# Shaping an antibody Fv against a UPF0033 domain

The target is a UPF0033 domain-containing protein from a SAR202 cluster bacterium: MELDVRGEICPYPMMKAVDAMKQLKGSDSVVVITDHAPCLDTIPPQAGRFGYTCEIEESGGAEWTIKLIPNGGVS

The starting binder is an antibody Fv with a heavy chain (HC) and a light chain (LC): VH: EVQLVQSGGGLVKPGGSLRLSCAASGITFSNKGMSWVRQAPGKGLEWVSVILGGGSTNYADSVKGRFTISRDNSKNTLYLQMNSLRAEDTAVYYCARNEFSEDGGLSFGYWGQGTLVTVSS VL: DIQMTQSPSSLSASVGDRVTITCRASQSSIFKPNWYQQKPGKAPKLLIYAASKLQSGVPSRFSGSGSETEFTLTISSLHPDDFATYYCQQFDVLGRATFGQGTKVEIK

This is the structural model for those sequences.
């Protein structure tokens, strides 16, 4: 599942990411695309609560991709 | 300084329509969550609707399909369009701005003065 | 769908009394509850946010505590200005709000 939240500010990107993880229940990954740097601090702490791990990639130009991956993995 | 000024209330017959307005000043309105909360005479607070900072909307089941929340960022104004009004919609309606703090809290930090809507034959 | 249950629904107290109001949520949320004060004919006023954080300009006699699904509002020494109705409130992940039914604090 991909969430493009560029242009959004706290807490709304985090709320969308949490809602997605709750809906999917580990059946798929969640990829969050953001240009709001505080998302790097607000989203990762939520991943563990829902059985996900978190990987962050910088896309350049003050954009980031936050990958939320189920602990049981998705291939 | 943030100020929320409401207008648009009044007396209407069942089945009628009203549009409530809430004008914000002293802040940028866009990217913020805004809500309507109502209070029937002698009763507690009841949340009605929200428009989130990302533009998503949600409604209480009691108003879903009859009420529409919207905003006009160029006028810094929040609206509640109320259609198919019922006697049980009689209440004081408040607009409120969602506030997110650095501490991770989400709350209703600013409130309008309230607007009375009376639905009566 | 979060339900908020306050107790008591009303109480009588004297100036100087310690007052405690309890709120229970049917489930936890990523957002901790808030507390509001409302006087007749006025809009609600935020007192406590995130369960325990004091809003700017609110007297230090107000405090909040609690965890998971049980939360309390305490007034350490009641002032004449504190006779009002108090509400707890919580947001879910979709930004939907739920209020407790309110607690009216009256002069004994």
């Amino acid at each position: 599942m991909e969430l493009d939240v560029r242009g959004e500010i706290c807490p709304y990107p985090m709320m969308k990411a949490v809602d997605a993880m709750k809906q999917l229940k580990g059946s798929d990954s969640v990829v969050v695309i953001t240009d709001h740097a505080p998302c790097l601090d607000t989203i990762p702490p939520q991943a563990g609560r829902f059985g996900y791990t978190c990987e962050i990639e910088e896309s350049g130009g003050a954009e980031w991709t936050i990958k939320l991956i189920p602990n049981g993995g998705v291939s | 300084e943030v100020q929320l000024v409401q207008s648009g209330g009044g007396l209407v017959k069942p089945g009628g329509s009203l549009r409530l307005s809430c004008a914000a000043s002293g802040i940028t309105f866009s990217n913020k969550g805004m809500s309507w909360v109502r209070q029937a005479p002698g009763k507690g607070l009841e949340w009605v609707s929200v428009i989130l900072g990302g533009g998503s909307t949600n409604y209480a089941d009691s108003v879903k399909g009859r009420f529409t929340i919207s905003r006009d960022n160029s006028k810094n104004t929040l609206y509640l369009q109320m259609n198919s009004l019922r006697a049980e919609d009689t209440a004081v309606y408040y607009c409120a701005r969602n506030e997110f703090s650095e501490d991770g809290g989400l709350s209703f930090g600013y409130w309008g003065q309230g607007t009375l809507v009376t639905v009566s034959s | 769908d979060i339900q908020m249950t306050q107790s008591p629904s009303s109480l009588s107290a004297s100036v100087g009394d310690r007052v405690t109001i309890t709120c229970r949520a049917s489930q936890s949320s990523i957002f901790k509850p808030n507390w509001y004060q409302q006087k007749p004919g006025k809009a609600p006023k935020l007192l406590i946010y995130a369960a325990s954080k004091l809003q700017s300009g609110v007297p230090s006699r107000f405090s909040g505590s609690g965890s998971e699904t049980e939360f309390t509002l305490t007034i350490s020494s009641l002032h004449p200005d504190d006779f009002a109705t108090y509400y707890c409130q919580q947001f879910d992940v979709l930004g939907r709000a739920t209020f407790g039914q309110g607690t009216k604090v009256e002069i004994k």

The site comprises a target loop, Gly7 to Pro11, and a helical face that includes Tyr12, Met14, Met15, Lys16, Val18 and Asp19. Residues marked HC or LC belong to the binder and are numbered sequentially along each chain; unmarked residues are the target's. All structures and binding effects here are computed predictions, with no laboratory measurement behind them. Each design is made from, and compared with, the best so far, called the baseline.

## Around Asp19 and Tyr12

What happens on mutating HC serine 56 to glutamate and LC leucine 94 to lysine? The serine has no steady contact, and the leucine rests against Asp19. The design is a better predicted binder and becomes the baseline. HC Glu56 forms a salt bridge with Lys16, despite lying near the like charge of Glu8, and LC Lys94 forms one with Asp19. HC Lys32 also meets Ile9. Complementary charges probably help, though neither mutation can be credited alone.

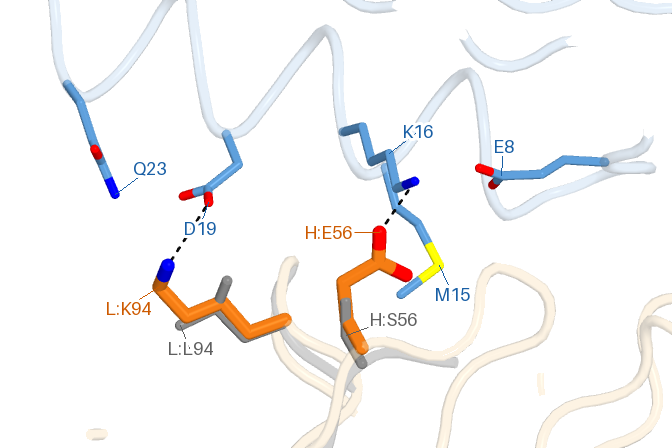
HC serine 56 to glutamate and LC leucine 94 to lysine, with old side chains gray, new ones orange, and target residues including Glu8, Lys16 and Asp19 blue. Only one of the repeated predictions is pictured each time, with dashes for its possible hydrogen bonds; only those that persist from model to model count as bonds in the text.

What about HC glycine 53 to leucine, where the glycine grazes Tyr12? The design ranks far lower, with no reliable pose, and is dropped. The loop may depend on glycine's small size or backbone freedom.

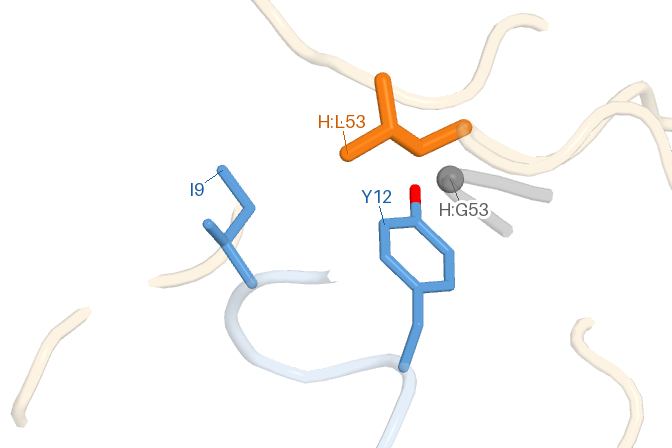
HC glycine 53 to leucine, beside Ile9 and Tyr12.

How do HC asparagine 31 to aspartate and LC phenylalanine 31 to leucine fare? The asparagine lies against Ile9, and the phenylalanine covers Pro11, Met14 and Met15. The pair is predicted to bind far worse and is discarded. No dependable pose emerges, but losing a broad ring on a nonpolar patch or putting charge beside Ile9 could be responsible.

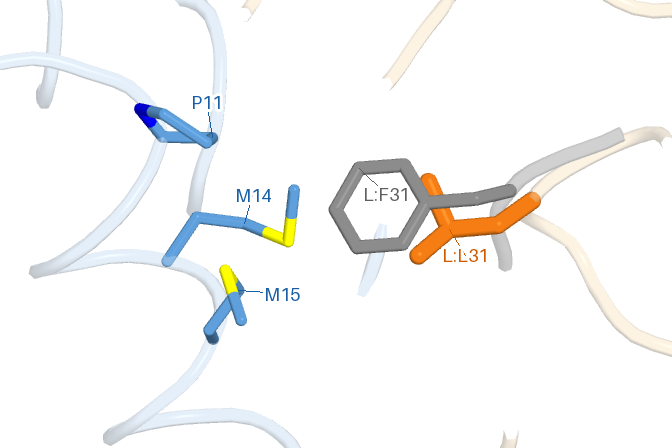
LC phenylalanine 31 to leucine, overlaid on the baseline pose beside Pro11, Met14 and Met15.

What follows from HC asparagine 98 to histidine, where the asparagine only brushes Tyr12? This design is far superior by the score and becomes the baseline. HC His98 both packs against Tyr12 and hydrogen-bonds to it, while HC Leu106 gains contact with Pro11. The larger, polar ring likely fills space that asparagine leaves open.

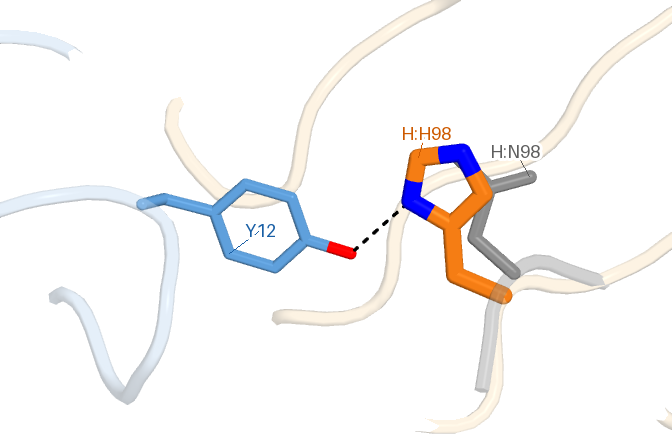
HC asparagine 98 to histidine, beside Tyr12.

## The HC loops around Glu8 and Lys16

What comes of HC glycine 54 to aspartate with HC phenylalanine 100 to leucine? The glycine skims Glu8, and the phenylalanine sits on Cys10 and Pro11. The design is expected to be a much weaker binder, so the baseline stays. HC Asp54 bridges to Lys16 but lies near Glu8, and HC Glu56 stops packing on Lys16. HC Leu100 touches Ile9, Pro11 and Tyr12 but not Cys10. Crowded negative charges or the missing ring may outweigh the new contacts.

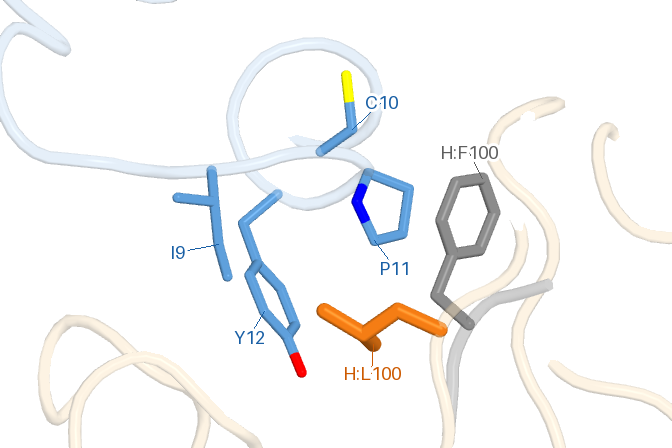
HC phenylalanine 100 to leucine, beside Ile9, Cys10, Pro11 and Tyr12.

How does HC leucine 52 to valine perform alongside LC serine 29 to arginine? The leucine spans Tyr12 and Met15, while the serine has no lasting contact. The design ranks lower and is set aside. HC Val52 reaches only Tyr12, and LC Arg29 finds no partner. HC Glu56 and HC His98 lose their packing on Lys16 and Tyr12, respectively, suggesting a looser fit.

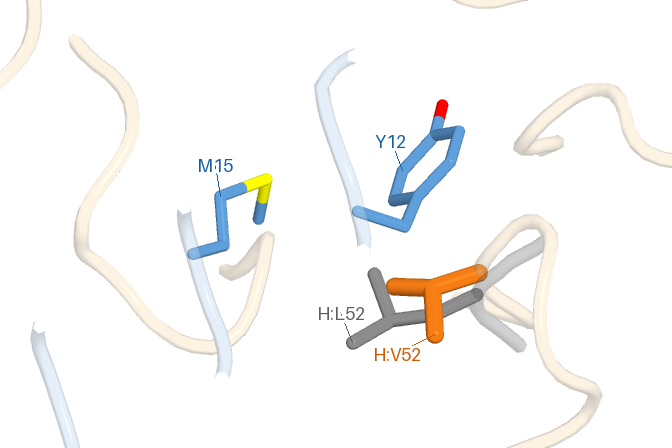
HC leucine 52 to valine, beside Tyr12 and Met15.

What if the mutation is HC glutamate 56 to glycine, removing the side chain that bridges to Lys16 near Glu8? The result is a poorer predicted binder and is not kept. Glycine makes no steady contact, and HC Leu52 loses Met15. The glutamate may support the loop's position as well as supplying charge.

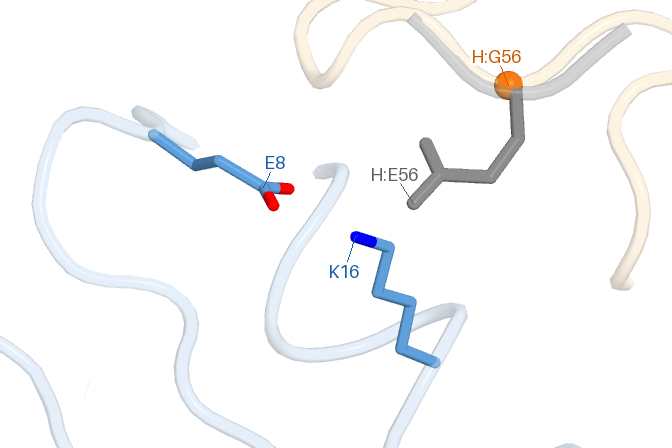
HC glutamate 56 to glycine, beside Glu8 and Lys16.

What about HC glycine 53 to isoleucine with HC glycine 54 to aspartate, at positions that graze Tyr12 and Glu8, respectively? The design is inferior by the score and is dropped. HC Ile53 packs against Glu8 and Tyr12, and HC Asp54 again bridges to Lys16 close to Glu8. However, HC Lys32, HC Leu52 and HC Glu56 lose packing on Ile9, Met15 and Lys16, respectively. The added side chains seem to fit at their neighbors' expense.

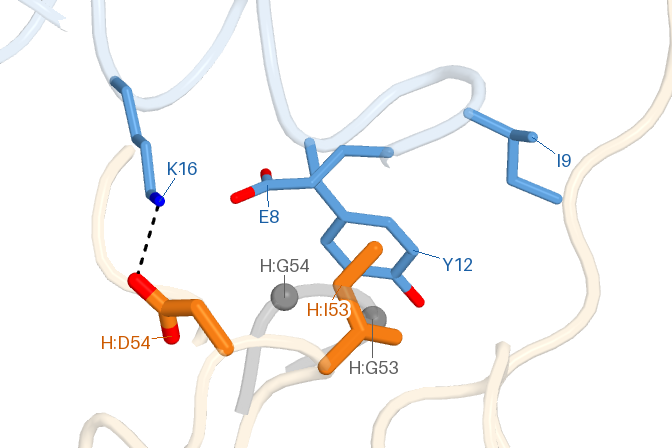
HC glycine 53 to isoleucine and HC glycine 54 to aspartate, beside Glu8, Ile9, Tyr12 and Lys16.

How do HC leucine 52 to isoleucine and HC glycine 53 to tyrosine compare? Both original residues meet Tyr12, the glycine only lightly, and the leucine also reaches Met15. The pair is predicted to bind worse, leaving the baseline unchanged. HC Ile52 misses Met15, and HC Tyr53 lies against Gly7 and Glu8. HC Glu56 loses its packing on Lys16 and approaches the like-charged Asp19, which suggests a displaced loop.

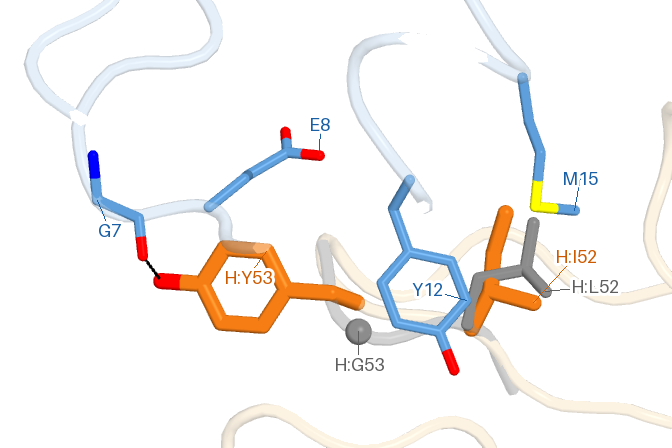
HC leucine 52 to isoleucine and HC glycine 53 to tyrosine, beside Gly7, Glu8, Tyr12 and Met15.

## The helical face

What does LC isoleucine 30 to glutamate do, given that the isoleucine rests on Met14 and Val18? The design ranks about level and is not adopted. LC Glu30 keeps Val18, gives up Met14 and forms salt bridges with Lys22 and Arg49. The charge pairing may simply offset the lost nonpolar contact and the cost of shedding water.

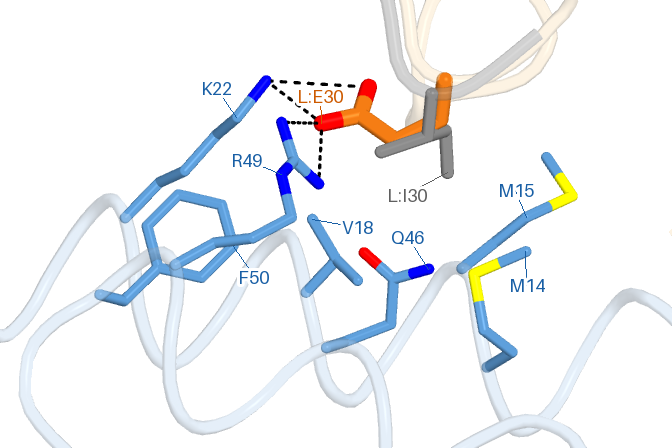
LC isoleucine 30 to glutamate, beside Met14, Val18, Lys22 and Arg49.

And HC glutamate 56 to aspartate, which shortens the partner of Lys16? Predicted binding is about the same, and glutamate stays. HC Asp56 hardly touches Lys16 but is no longer close to Glu8. Lost attraction and relieved repulsion may cancel; either way, this salt bridge appears dispensable.

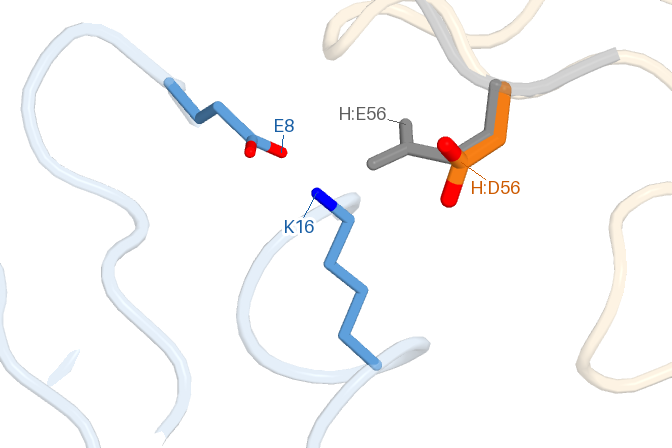
HC glutamate 56 to aspartate, beside Glu8 and Lys16.

What results from HC glycine 54 to serine with LC valine 93 to methionine? The glycine brushes Glu8, and the valine nestles against Met15, Val18 and Asp19. The design is expected to be a weaker binder and is discarded. HC Ser54 makes only glancing contacts, while LC Met93 meets Asp19 and Lys22 but misses Met15 and Val18. HC Glu56 and LC Lys94 also lose packing. Compact valine may suit this nonpolar spot better, though the serine could share the blame.

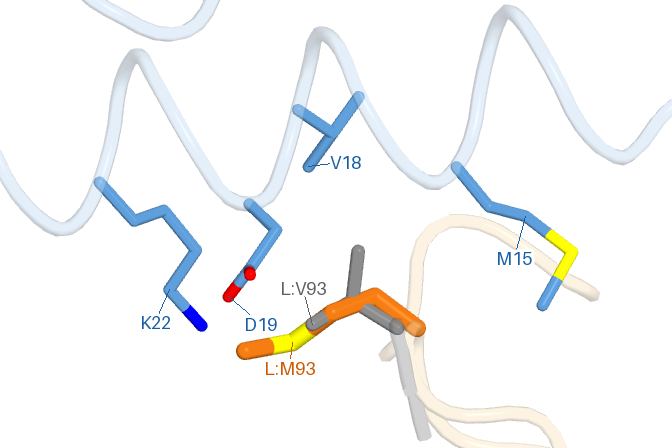
LC valine 93 to methionine, beside Met15, Val18, Asp19 and Lys22.

## The patch around Pro11, Tyr12 and Met15

How do HC leucine 52 to valine and LC phenylalanine 31 to tyrosine fare? Both original residues touch Met15; the leucine also meets Tyr12, and the phenylalanine Pro11 and Met14. The design is far inferior by the score and is dropped, with no trustworthy pose. Since HC Val52 does less harm in its earlier pairing, a hydroxyl on this nonpolar patch is a plausible added burden.

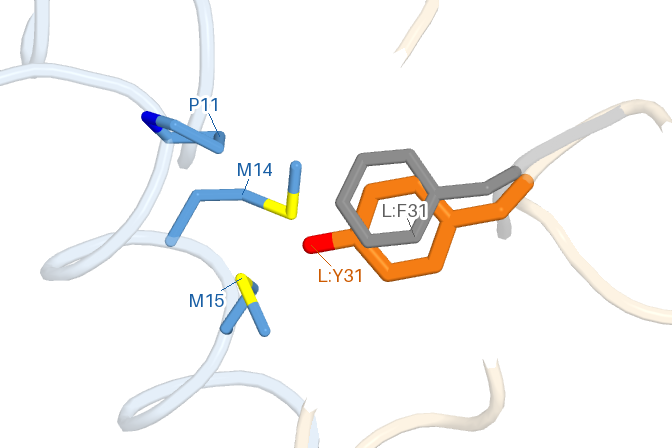
LC phenylalanine 31 to tyrosine, overlaid on the baseline pose beside Pro11, Met14 and Met15.

What about HC lysine 32 to methionine with HC glycine 33 to tyrosine? The lysine lies on Ile9, and the glycine's backbone hydrogen-bonds to Tyr12. This is a much poorer predicted binder and is not kept. HC Met32 has no steady contact. HC Tyr33 packs on Pro11 and Tyr12 and hydrogen-bonds to the backbone of Ile9 and Tyr12. Other hydrogen bonds appear nearby, but HC His98 loses Tyr12 altogether, so the bulky ring probably displaces a more valuable interaction.

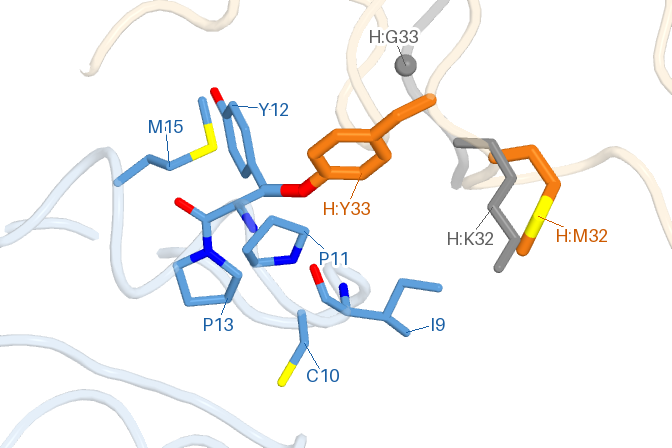
HC lysine 32 to methionine and HC glycine 33 to tyrosine, beside Ile9, Pro11 and Tyr12.

What happens with HC glycine 54 to serine and LC serine 29 to arginine, when the glycine just skims Glu8 and the serine holds no contact? The design ranks far lower, and the baseline stands. HC Ser54 grazes Glu8 and Lys16, and LC Arg29 again has no partner. HC Glu56 and LC Lys94 lose packing on Lys16 and Asp19, respectively, but these small changes do not explain so large a drop.

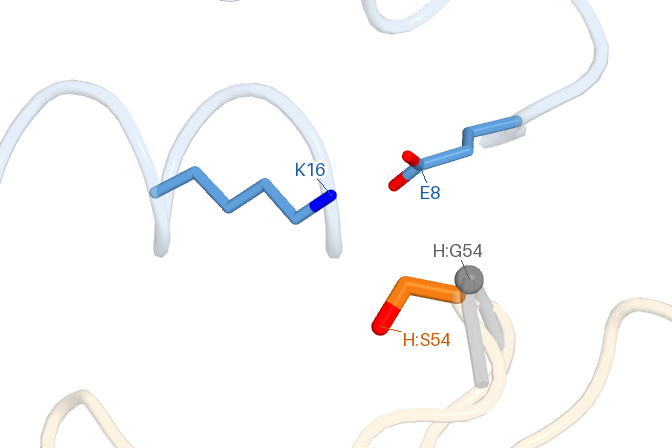
HC glycine 54 to serine, beside Glu8 and Lys16.

How does HC glycine 33 to aspartate combine with LC phenylalanine 31 to leucine? The glycine's backbone bonds to Tyr12, and the ring covers Pro11, Met14 and Met15. The design is predicted to bind far worse and is set aside, with no convincing pose. Either a charge crowded against Tyr12 or reduced nonpolar cover could be the cause.

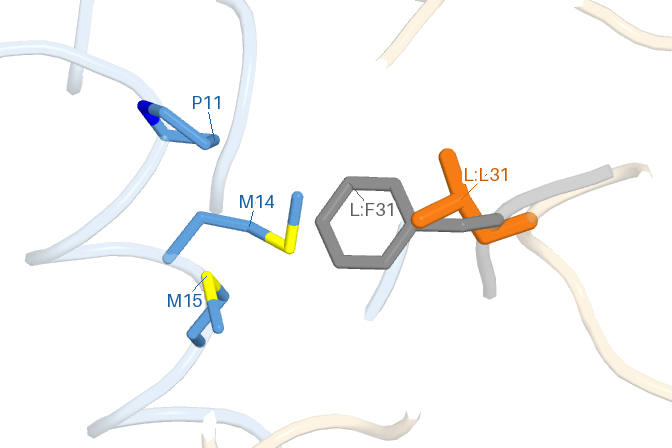
LC phenylalanine 31 to leucine, overlaid on the baseline pose next to Pro11, Met14 and Met15.

## The whole interface

The best design carries HC serine 56 to glutamate, HC asparagine 98 to histidine and LC leucine 94 to lysine. It is predicted to bind far better than the start, with moderate confidence in the modelled interface.

Its sequence is: VH: EVQLVQSGGGLVKPGGSLRLSCAASGITFSNKGMSWVRQAPGKGLEWVSVILGGGETNYADSVKGRFTISRDNSKNTLYLQMNSLRAEDTAVYYCARHEFSEDGGLSFGYWGQGTLVTVSS VL: DIQMTQSPSSLSASVGDRVTITCRASQSSIFKPNWYQQKPGKAPKLLIYAASKLQSGVPSRFSGSGSETEFTLTISSLHPDDFATYYCQQFDVKGRATFGQGTKVEIK

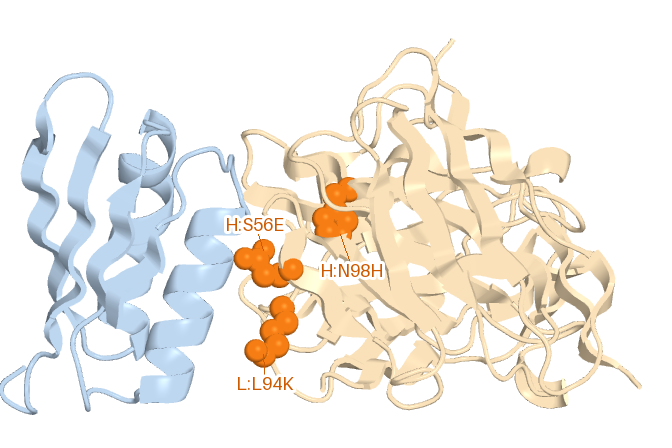
The final complex, with the target pale blue, the binder pale orange and side chains that differ from the start as orange spheres.

The predictions favor a close fit around Tyr12, with histidine at HC 98 giving the clearest single gain and glycine at HC 33 supplying a backbone hydrogen bond. They favor nonpolar cover from Cys10 to Val18: phenylalanine at HC 100 and LC 31, leucine at HC 52 and valine at LC 93, although these are only ever replaced alongside another mutation. At the edges, they favor lysine at LC 94 facing Asp19 and an acidic residue at HC 56, while LC 30 accepts isoleucine or glutamate.

They argue against replacing the glycines at HC 33, 53 and 54, of which only HC 53 is tested alone, and against gaining new contacts at the cost of those with Tyr12 and Met15.